A histidine in a loop of the target, DUF3368, is the landmark of this site, with leucines on one side of it and acidic residues nearby. The binder is an antibody Fv.

Target: MIVSNTTPISNFLHLNRIDILQHMFKQIHIPPAVKHEIEVSFSDHGKWRQCLKDEFFIIHDVKYPLLVRQLLLQLHPGEAEALCLCMENNAKLCLLDDKDARNAAELNKIPVTGTLGILIQAKKKEIIESVTYFMDELKNRHHFWISKSMYKKVLIISGEN

Starting design: VH: EVQLVQSGAEVKKPGESLKISCKGSGYTFTKYSIGWVRQMPGKGLEWMGIIDIKYNSPRYSPSFQGQVTISADKSISTAYLQWSSLKASDTAMYYCARYDPRIRAYDFWGQGTLVTVSS VL: DIVMTQSPDSLAVSLGERATINCKSSQSLYYSGYAVNYLAWYQQKPGQPPKLLIYWASIRYSGVPDRFSGSGSGTDFTLTISSLQAEDVAVYYCQQSLEEPQTFGQGTKVEIK

Predicted starting complex, target first:
Amino acid sequence: MIVSNTTPISNFLHLNRIDILQHMFKQIHIPPAVKHEIEVSFSDHGKWRQCLKDEFFIIHDVKYPLLVRQLLLQLHPGEAEALCLCMENNAKLCLLDDKDARNAAELNKIPVTGTLGILIQAKKKEIIESVTYFMDELKNRHHFWISKSMYKKVLIISGEN
Amino acid sequence: EVQLVQSGAEVKKPGESLKISCKGSGYTFTKYSIGWVRQMPGKGLEWMGIIDIKYNSPRYSPSFQGQVTISADKSISTAYLQWSSLKASDTAMYYCARYDPRIRAYDFWGQGTLVTVSS
Amino acid sequence: DIVMTQSPDSLAVSLGERATINCKSSQSLYYSGYAVNYLAWYQQKPGQPPKLLIYWASIRYSGVPDRFSGSGSGTDFTLTISSLQAEDVAVYYCQQSLEEPQTFGQGTKVEIK
């Protein structure tokens, strides 16, 4: 079971490259708060609506409200629900970009990757030719924060330095 | 320390435009929303709308839809409330307040901006 | 829209006595997803902006004195000031954030008797 927060999905919608997620994963489960957050910007987006219809994105309710309530003390609703889904279902992987959410996942022994990790793996699998192109698009046009040290690290790992 | 500092009081005539500001400091601006609340002289609190800072997505009470514009500039941690054409009935105190999406409450408030519109 | 109705409109209470303010919503404020009620209480002292007292119907915000407590669920909520102090003279508002437009009660003015 693969669970995602909002930012990884929104990033690939902005890039117009949801196909990268479709090549990497068979299905992605999202809690109701994540669906709501995506739809702030993408409710009428054709690819988003098609992926819902095709069940590439599956809306998965959270079973333990009190656990979500506890996580809300530190995390935003989408993140809290995503982590709760992961714990309830022993998720194989959680897609998270926010530093606090990634730290909470690690403390709870939830395997994590983010937008940049997905791009690195997509290049390794020859789904894309360059990570640099997508990082620059996200950073410059879609306001995705990438630290200078992380940018350099990704270039080294992907062999684009 | 979390602070919301609003622009100063305004005295305007009907038909004039106005843009008032709300500057946040002491916290990560993009992790919260900014709501706007009207209080007419001697009256209660009225929710005008809210802006999700991260997504730059304003939403309005039906009573204020088309009457005002809510916007933000993330680069200077500032939200705005704007009228294209003021009316005398716009005379009120206007508060901005920080909305915490984790608890869905307004935990910090600006000092208010008094807007007086008289013919 | 969810209508928030407070009672009474005004209240006079002797120093050190209990003040009780009721708030009723036109529909349930309970959100089963997190098992919370999206009801907040605010205090507005004369000439000041509102200040958050209570969120989730019953949770005291940081720095709020213990004499303030919130209770209730669904459609019926109560703010209690267990021992009224001089500095508690204010207008108190309940507010729902379950649905947009978010709405406030009309306010309850608390005075010293």

Numbering runs sequentially along each chain. Binder residues carry VH or VL, and unprefixed residues, such as that histidine, H76, belong to the target. All structures here are models, so read every effect on binding as a prediction rather than a measurement. Each trial makes a replacement in the running best, initially the starting design.

## Trial 1: VL Y34I

VL Y34, in CDR-L1, rests against V68, L72 and E81 and hydrogen-bonds to E81. With isoleucine here, computed binding holds about level, and the running best stands.

Isoleucine keeps V68 and L72 but loses E81. Elsewhere, VH S57 gains a hydrogen bond to S41, VH R59 reaches V40 and VH P101 meets P77. Meanwhile VH K31 loses its hydrogen bond to H76 and salt bridge to D98, and VH R102 leaves L75. These gains and losses may cancel.

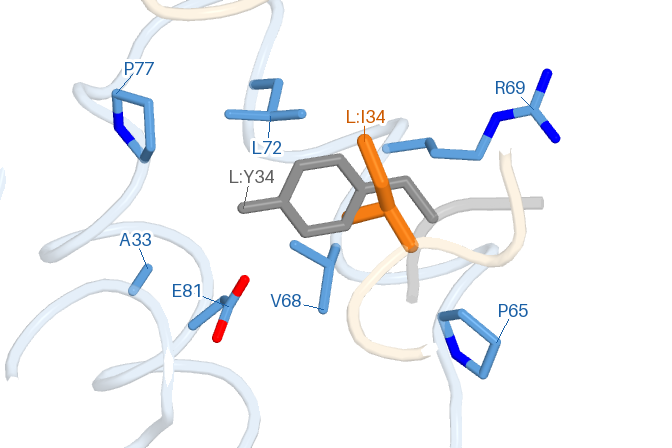
VL Y34I near V68, L72 and E81, with the old side chain gray, the new one orange and target residues blue. In every panel, a dashed line is a polar contact in that particular model; the text follows the consensus of the predictions, so the two can differ.

## Trial 2: VL Y31E

VL Y31, also in CDR-L1, only grazes E81. Glutamate is predicted to impair binding severely, and the model cannot place the binder reliably. Repulsion from E81 is a plausible cause, though the tyrosine may also support its own loop.

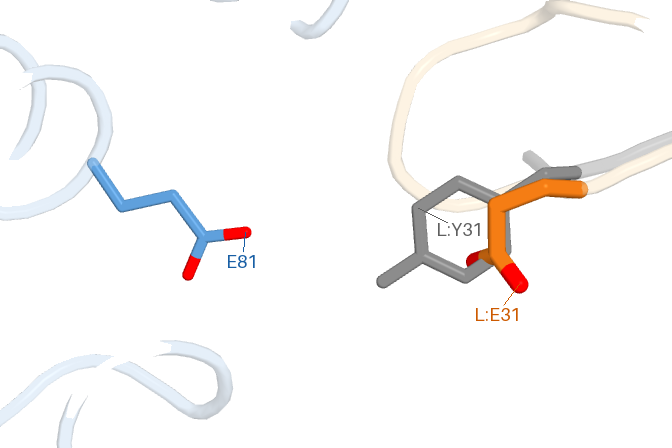
VL Y31E beside the target's E81.

## Trial 3: VL Y34F

Phenylalanine keeps the VL Y34 ring that lies against V68 and L72 but removes the hydroxyl that bonds to E81. Computed binding goes down sharply, leaving no dependable model of the complex.

The lost hydrogen bond cannot be the whole reason, since isoleucine also lacks it. Perhaps the ring needs its hydroxyl beside E81, whereas a smaller side chain lets the interface resettle.

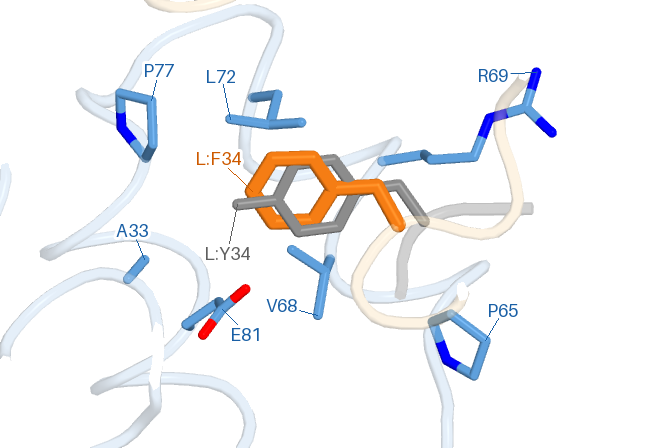
VL Y34F with V68, L72 and E81.

## Trial 4: VH K31V

In CDR-H1, VH K31 lies against H76, hydrogen-bonds to it through its backbone, and forms salt bridges with D98 and D100. Valine is predicted to impair binding, and the binder's placement becomes uncertain. This short, neutral side chain cannot pair with the aspartates, which probably explains the loss.

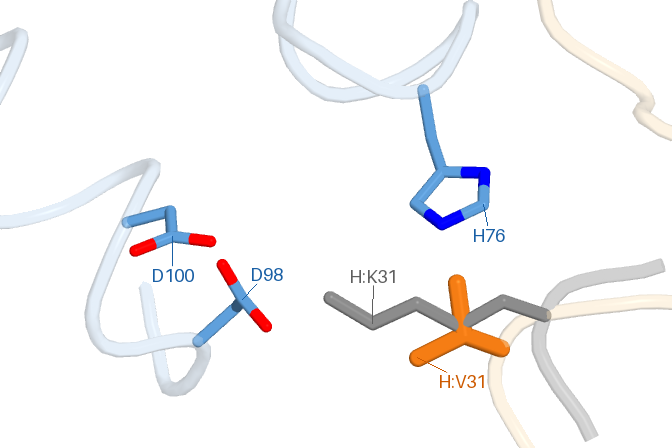
VH K31V near H76, D98 and D100.

## Trial 5: VH R102Y

VH R102, in CDR-H3, stretches over L72, L75 and H76 and hydrogen-bonds to the backbone of L73. With tyrosine, computed binding goes down steeply and no reliable arrangement emerges. A rigid ring probably cannot copy arginine's combination of a flexible stalk and a hydrogen-bonding tip.

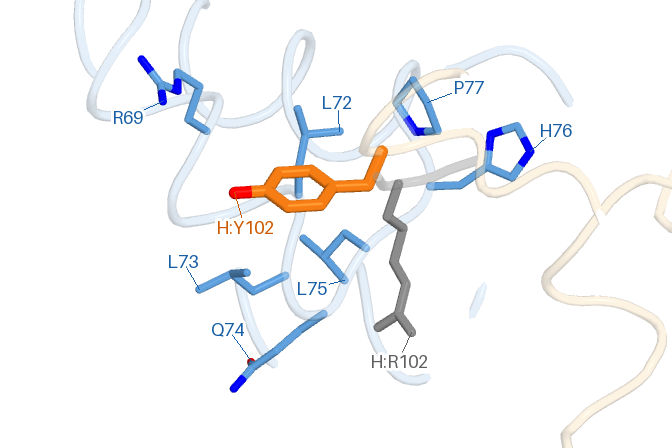
VH R102Y beside the target stretch from L72 to P77.

## Trial 6: VH R102M

Methionine offers a flexible, nonpolar replacement for the same arginine along L72, L75 and H76. It is predicted to impair binding greatly, again without a trustworthy complex. Together with tyrosine, this suggests that packing alone is insufficient, and that arginine's charge or its bond to L73 matters.

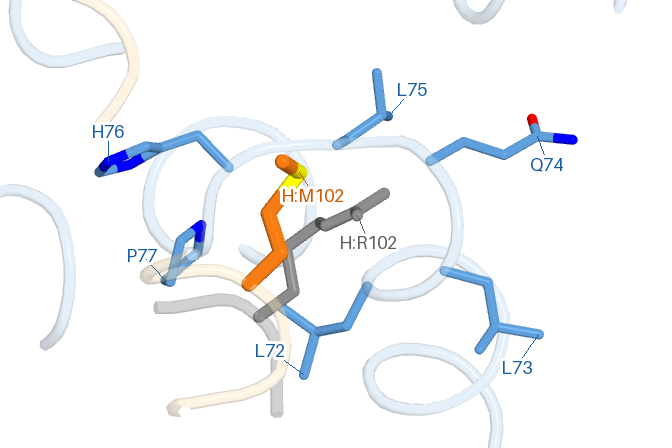
VH R102M with L72, L73, L75 and H76.

## Trial 7: VL Y34E

Glutamate takes the place of VL Y34 against V68, L72 and E81. Computed binding goes down a long way, and the docking is unresolved. A carboxylate likely suits neither the nonpolar surface, which isoleucine can still cover, nor the negative charge of E81.

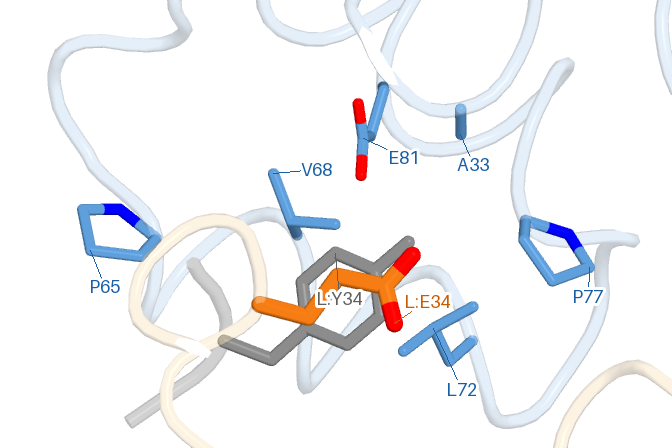
VL Y34E near V68, L72 and E81.

## Trial 8: VH K54L

VH K54, in CDR-H2, hydrogen-bonds to T7. Leucine leaves computed binding essentially unchanged and is not carried forward. It makes no lasting contact with the target, so the lysine's bond seems to contribute little, as is common when water competes for polar groups.

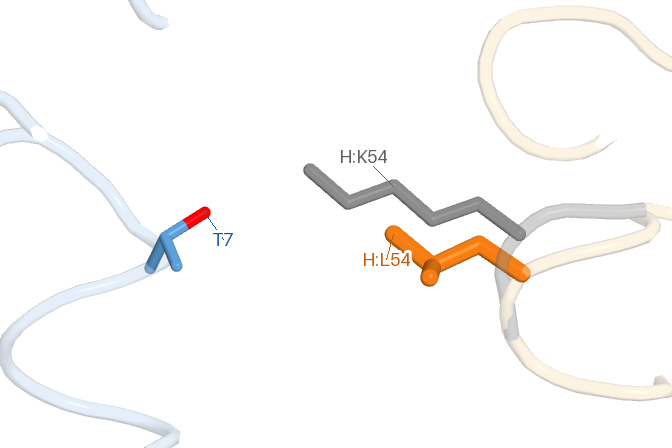
VH K54L beside the target's T7.

## Trial 9: VL W56D

VL W56, in CDR-L2, lays its broad ring against R69 and L72. Aspartate is predicted to impair binding heavily, and the model settles on no clear complex. Although an acid could in principle pair with R69, this spot appears to need a large surface covering both the arginine and the leucine.

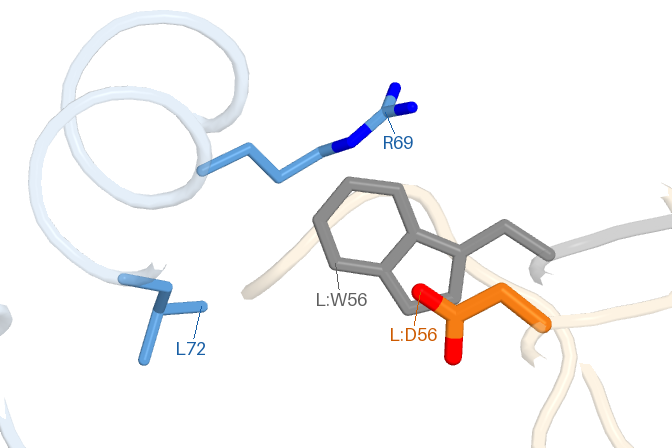
VL W56D with R69 and L72.

## Trial 10: VH Y55H

VH Y55, in CDR-H2, leans on V40. With histidine, computed binding goes up, and this design becomes the running best.

Histidine touches the same valine, so the contacts do not explain the gain. A smaller ring with polar nitrogens may fit better near E37 and S41.

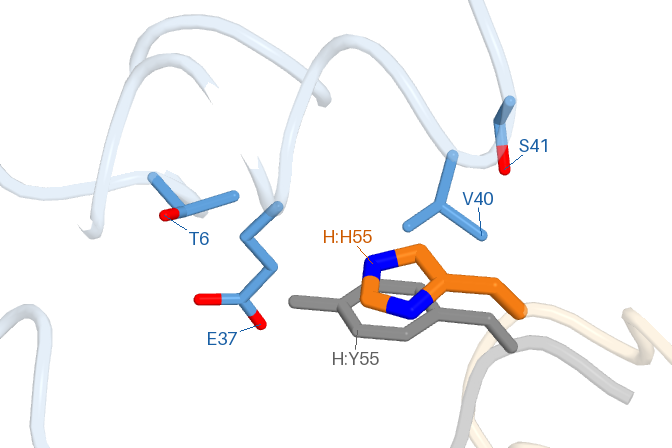
VH Y55H near E37, V40 and S41.

## Trial 11: VL Y61F

VL Y61, in CDR-L2, has no persistent contact with the target. Computed binding stays much the same with phenylalanine, so tyrosine is retained. The new ring also stays clear of the target, which presumably makes the hydroxyl unimportant here.

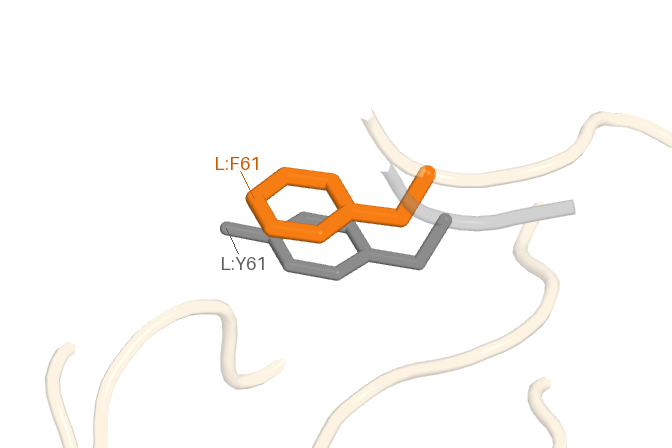
VL Y61F, with no target residue close enough to draw.

## Trial 12: VH P101L

In the running best, VH P101 of CDR-H3 just brushes H76 and P77. Leucine is predicted to improve binding and is carried forward alongside VH Y55H.

It makes only faint contact with P77, so added packing is an unlikely explanation. Removing proline's backbone constraint might help the loop position its neighbor, VH R102.

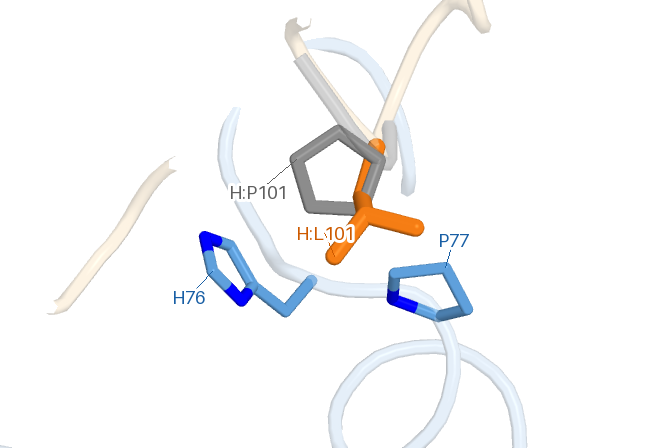
VH P101L beside H76 and P77.

## Trial 13: VL A35E

VL A35, in CDR-L1, hydrogen-bonds to R69 through its backbone. On replacement with glutamate, computed binding goes down markedly, and the binder has no dependable position. Despite the attractive charge of R69, the larger side chain may crowd a loop that must approach the target closely.

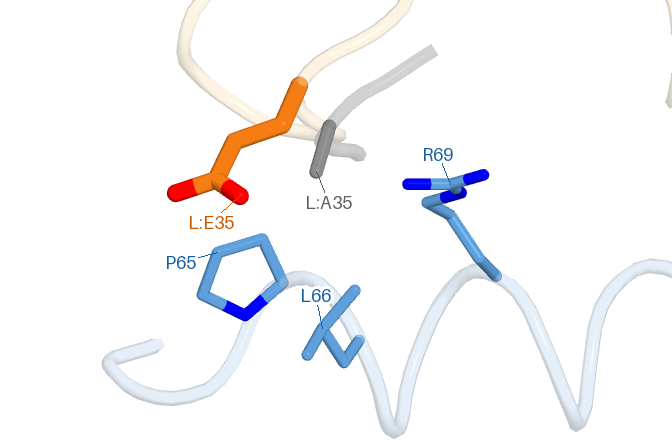
VL A35E near P65, L66 and R69.

## Trial 14: VH D52N

VH D52, in CDR-H2, makes no consistent target contact. Asparagine has little effect on computed binding, and the running best stands. The new residue also stays off the target. Nearby VH H55 gains a hydrogen bond to E37, apparently without net benefit.

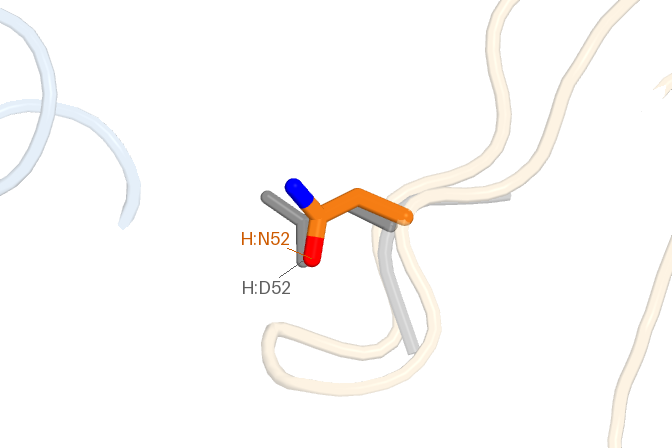
VH D52N, with no target residue near enough to show.

## Trial 15: VL G33R

VL G33, in CDR-L1, makes only glancing contact with P65. Arginine is predicted to improve binding and joins the running best.

Its side chain lies against P32 and forms salt bridges with D61 and E81. The gain probably comes from reaching acids that glycine cannot, consistent with the poor showing of glutamate elsewhere in this loop.

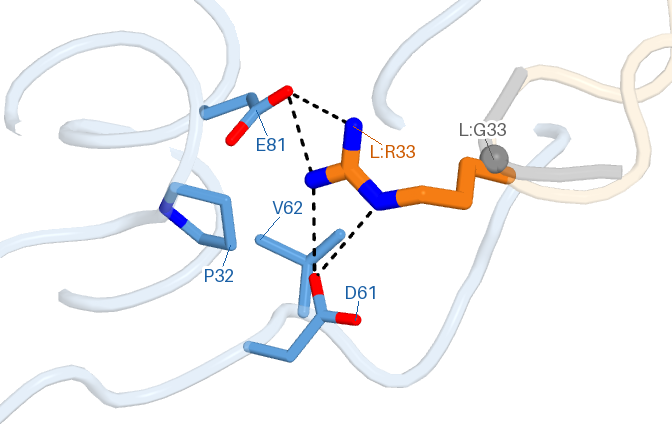
VL G33R with P32, D61, V62 and E81.

## Trial 16: VL Y61F

This replacement returns in the updated running best, where VL Y61 still has no regular target contact. Computed binding again barely moves, and tyrosine stays. Phenylalanine likewise remains off the interface, the likely reason for the indifference.

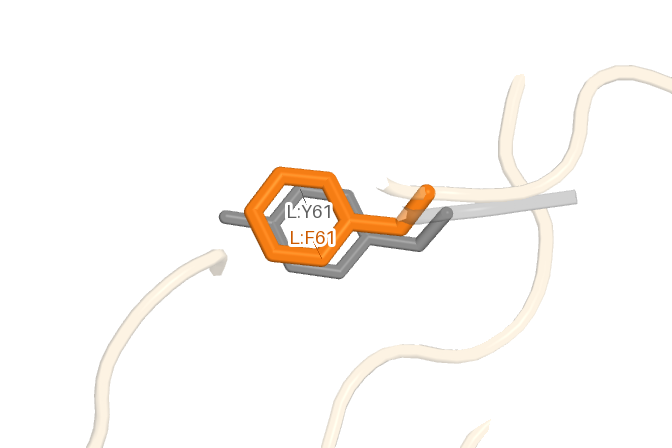
VL Y61F, with no target residue within drawing range.

## The resulting design

The best design overall is VH Y55H + VH P101L + VL G33R. Its computed binding is far above that of the start, and its interface is modeled with confidence. Here VH H55 touches E37 as well as V40, VH K54 forms a salt bridge with E37, and VL W56 also reaches L73.

Final design: VH: EVQLVQSGAEVKKPGESLKISCKGSGYTFTKYSIGWVRQMPGKGLEWMGIIDIKHNSPRYSPSFQGQVTISADKSISTAYLQWSSLKASDTAMYYCARYDLRIRAYDFWGQGTLVTVSS VL: DIVMTQSPDSLAVSLGERATINCKSSQSLYYSRYAVNYLAWYQQKPGQPPKLLIYWASIRYSGVPDRFSGSGSGTDFTLTISSLQAEDVAVYYCQQSLEEPQTFGQGTKVEIK

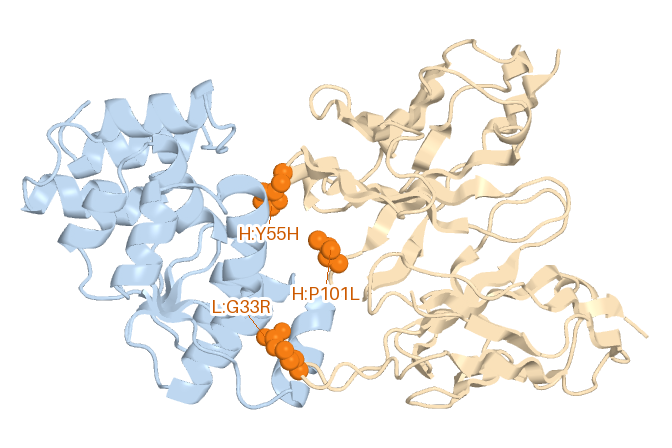
The whole final complex, with the target pale blue, the binder pale orange and side chains that differ from the start as orange spheres.

## What this target wants

The predictions favor positive side chains facing the target's acids: lysine at VH 31 for D98, and arginine at VL 33 for D61 and E81. Along L73 to H76, they favor arginine at VH 102, able both to pack and to hydrogen-bond to the backbone.

Against the helical surface of V68, R69 and L72, they favor tryptophan at VL 56, a small alanine at VL 35, and tyrosine at VL 34, where isoleucine is tolerated but phenylalanine is not. Histidine at VH 55 and leucine at VH 101 are preferred for less certain reasons, while VH 52, VH 54 and VL 61 accept the replacements tried.

Above all, the predictions argue against acids at VL 31, 34, 35 and 56, and against giving up the positive side chains at VH 31 and VH 102.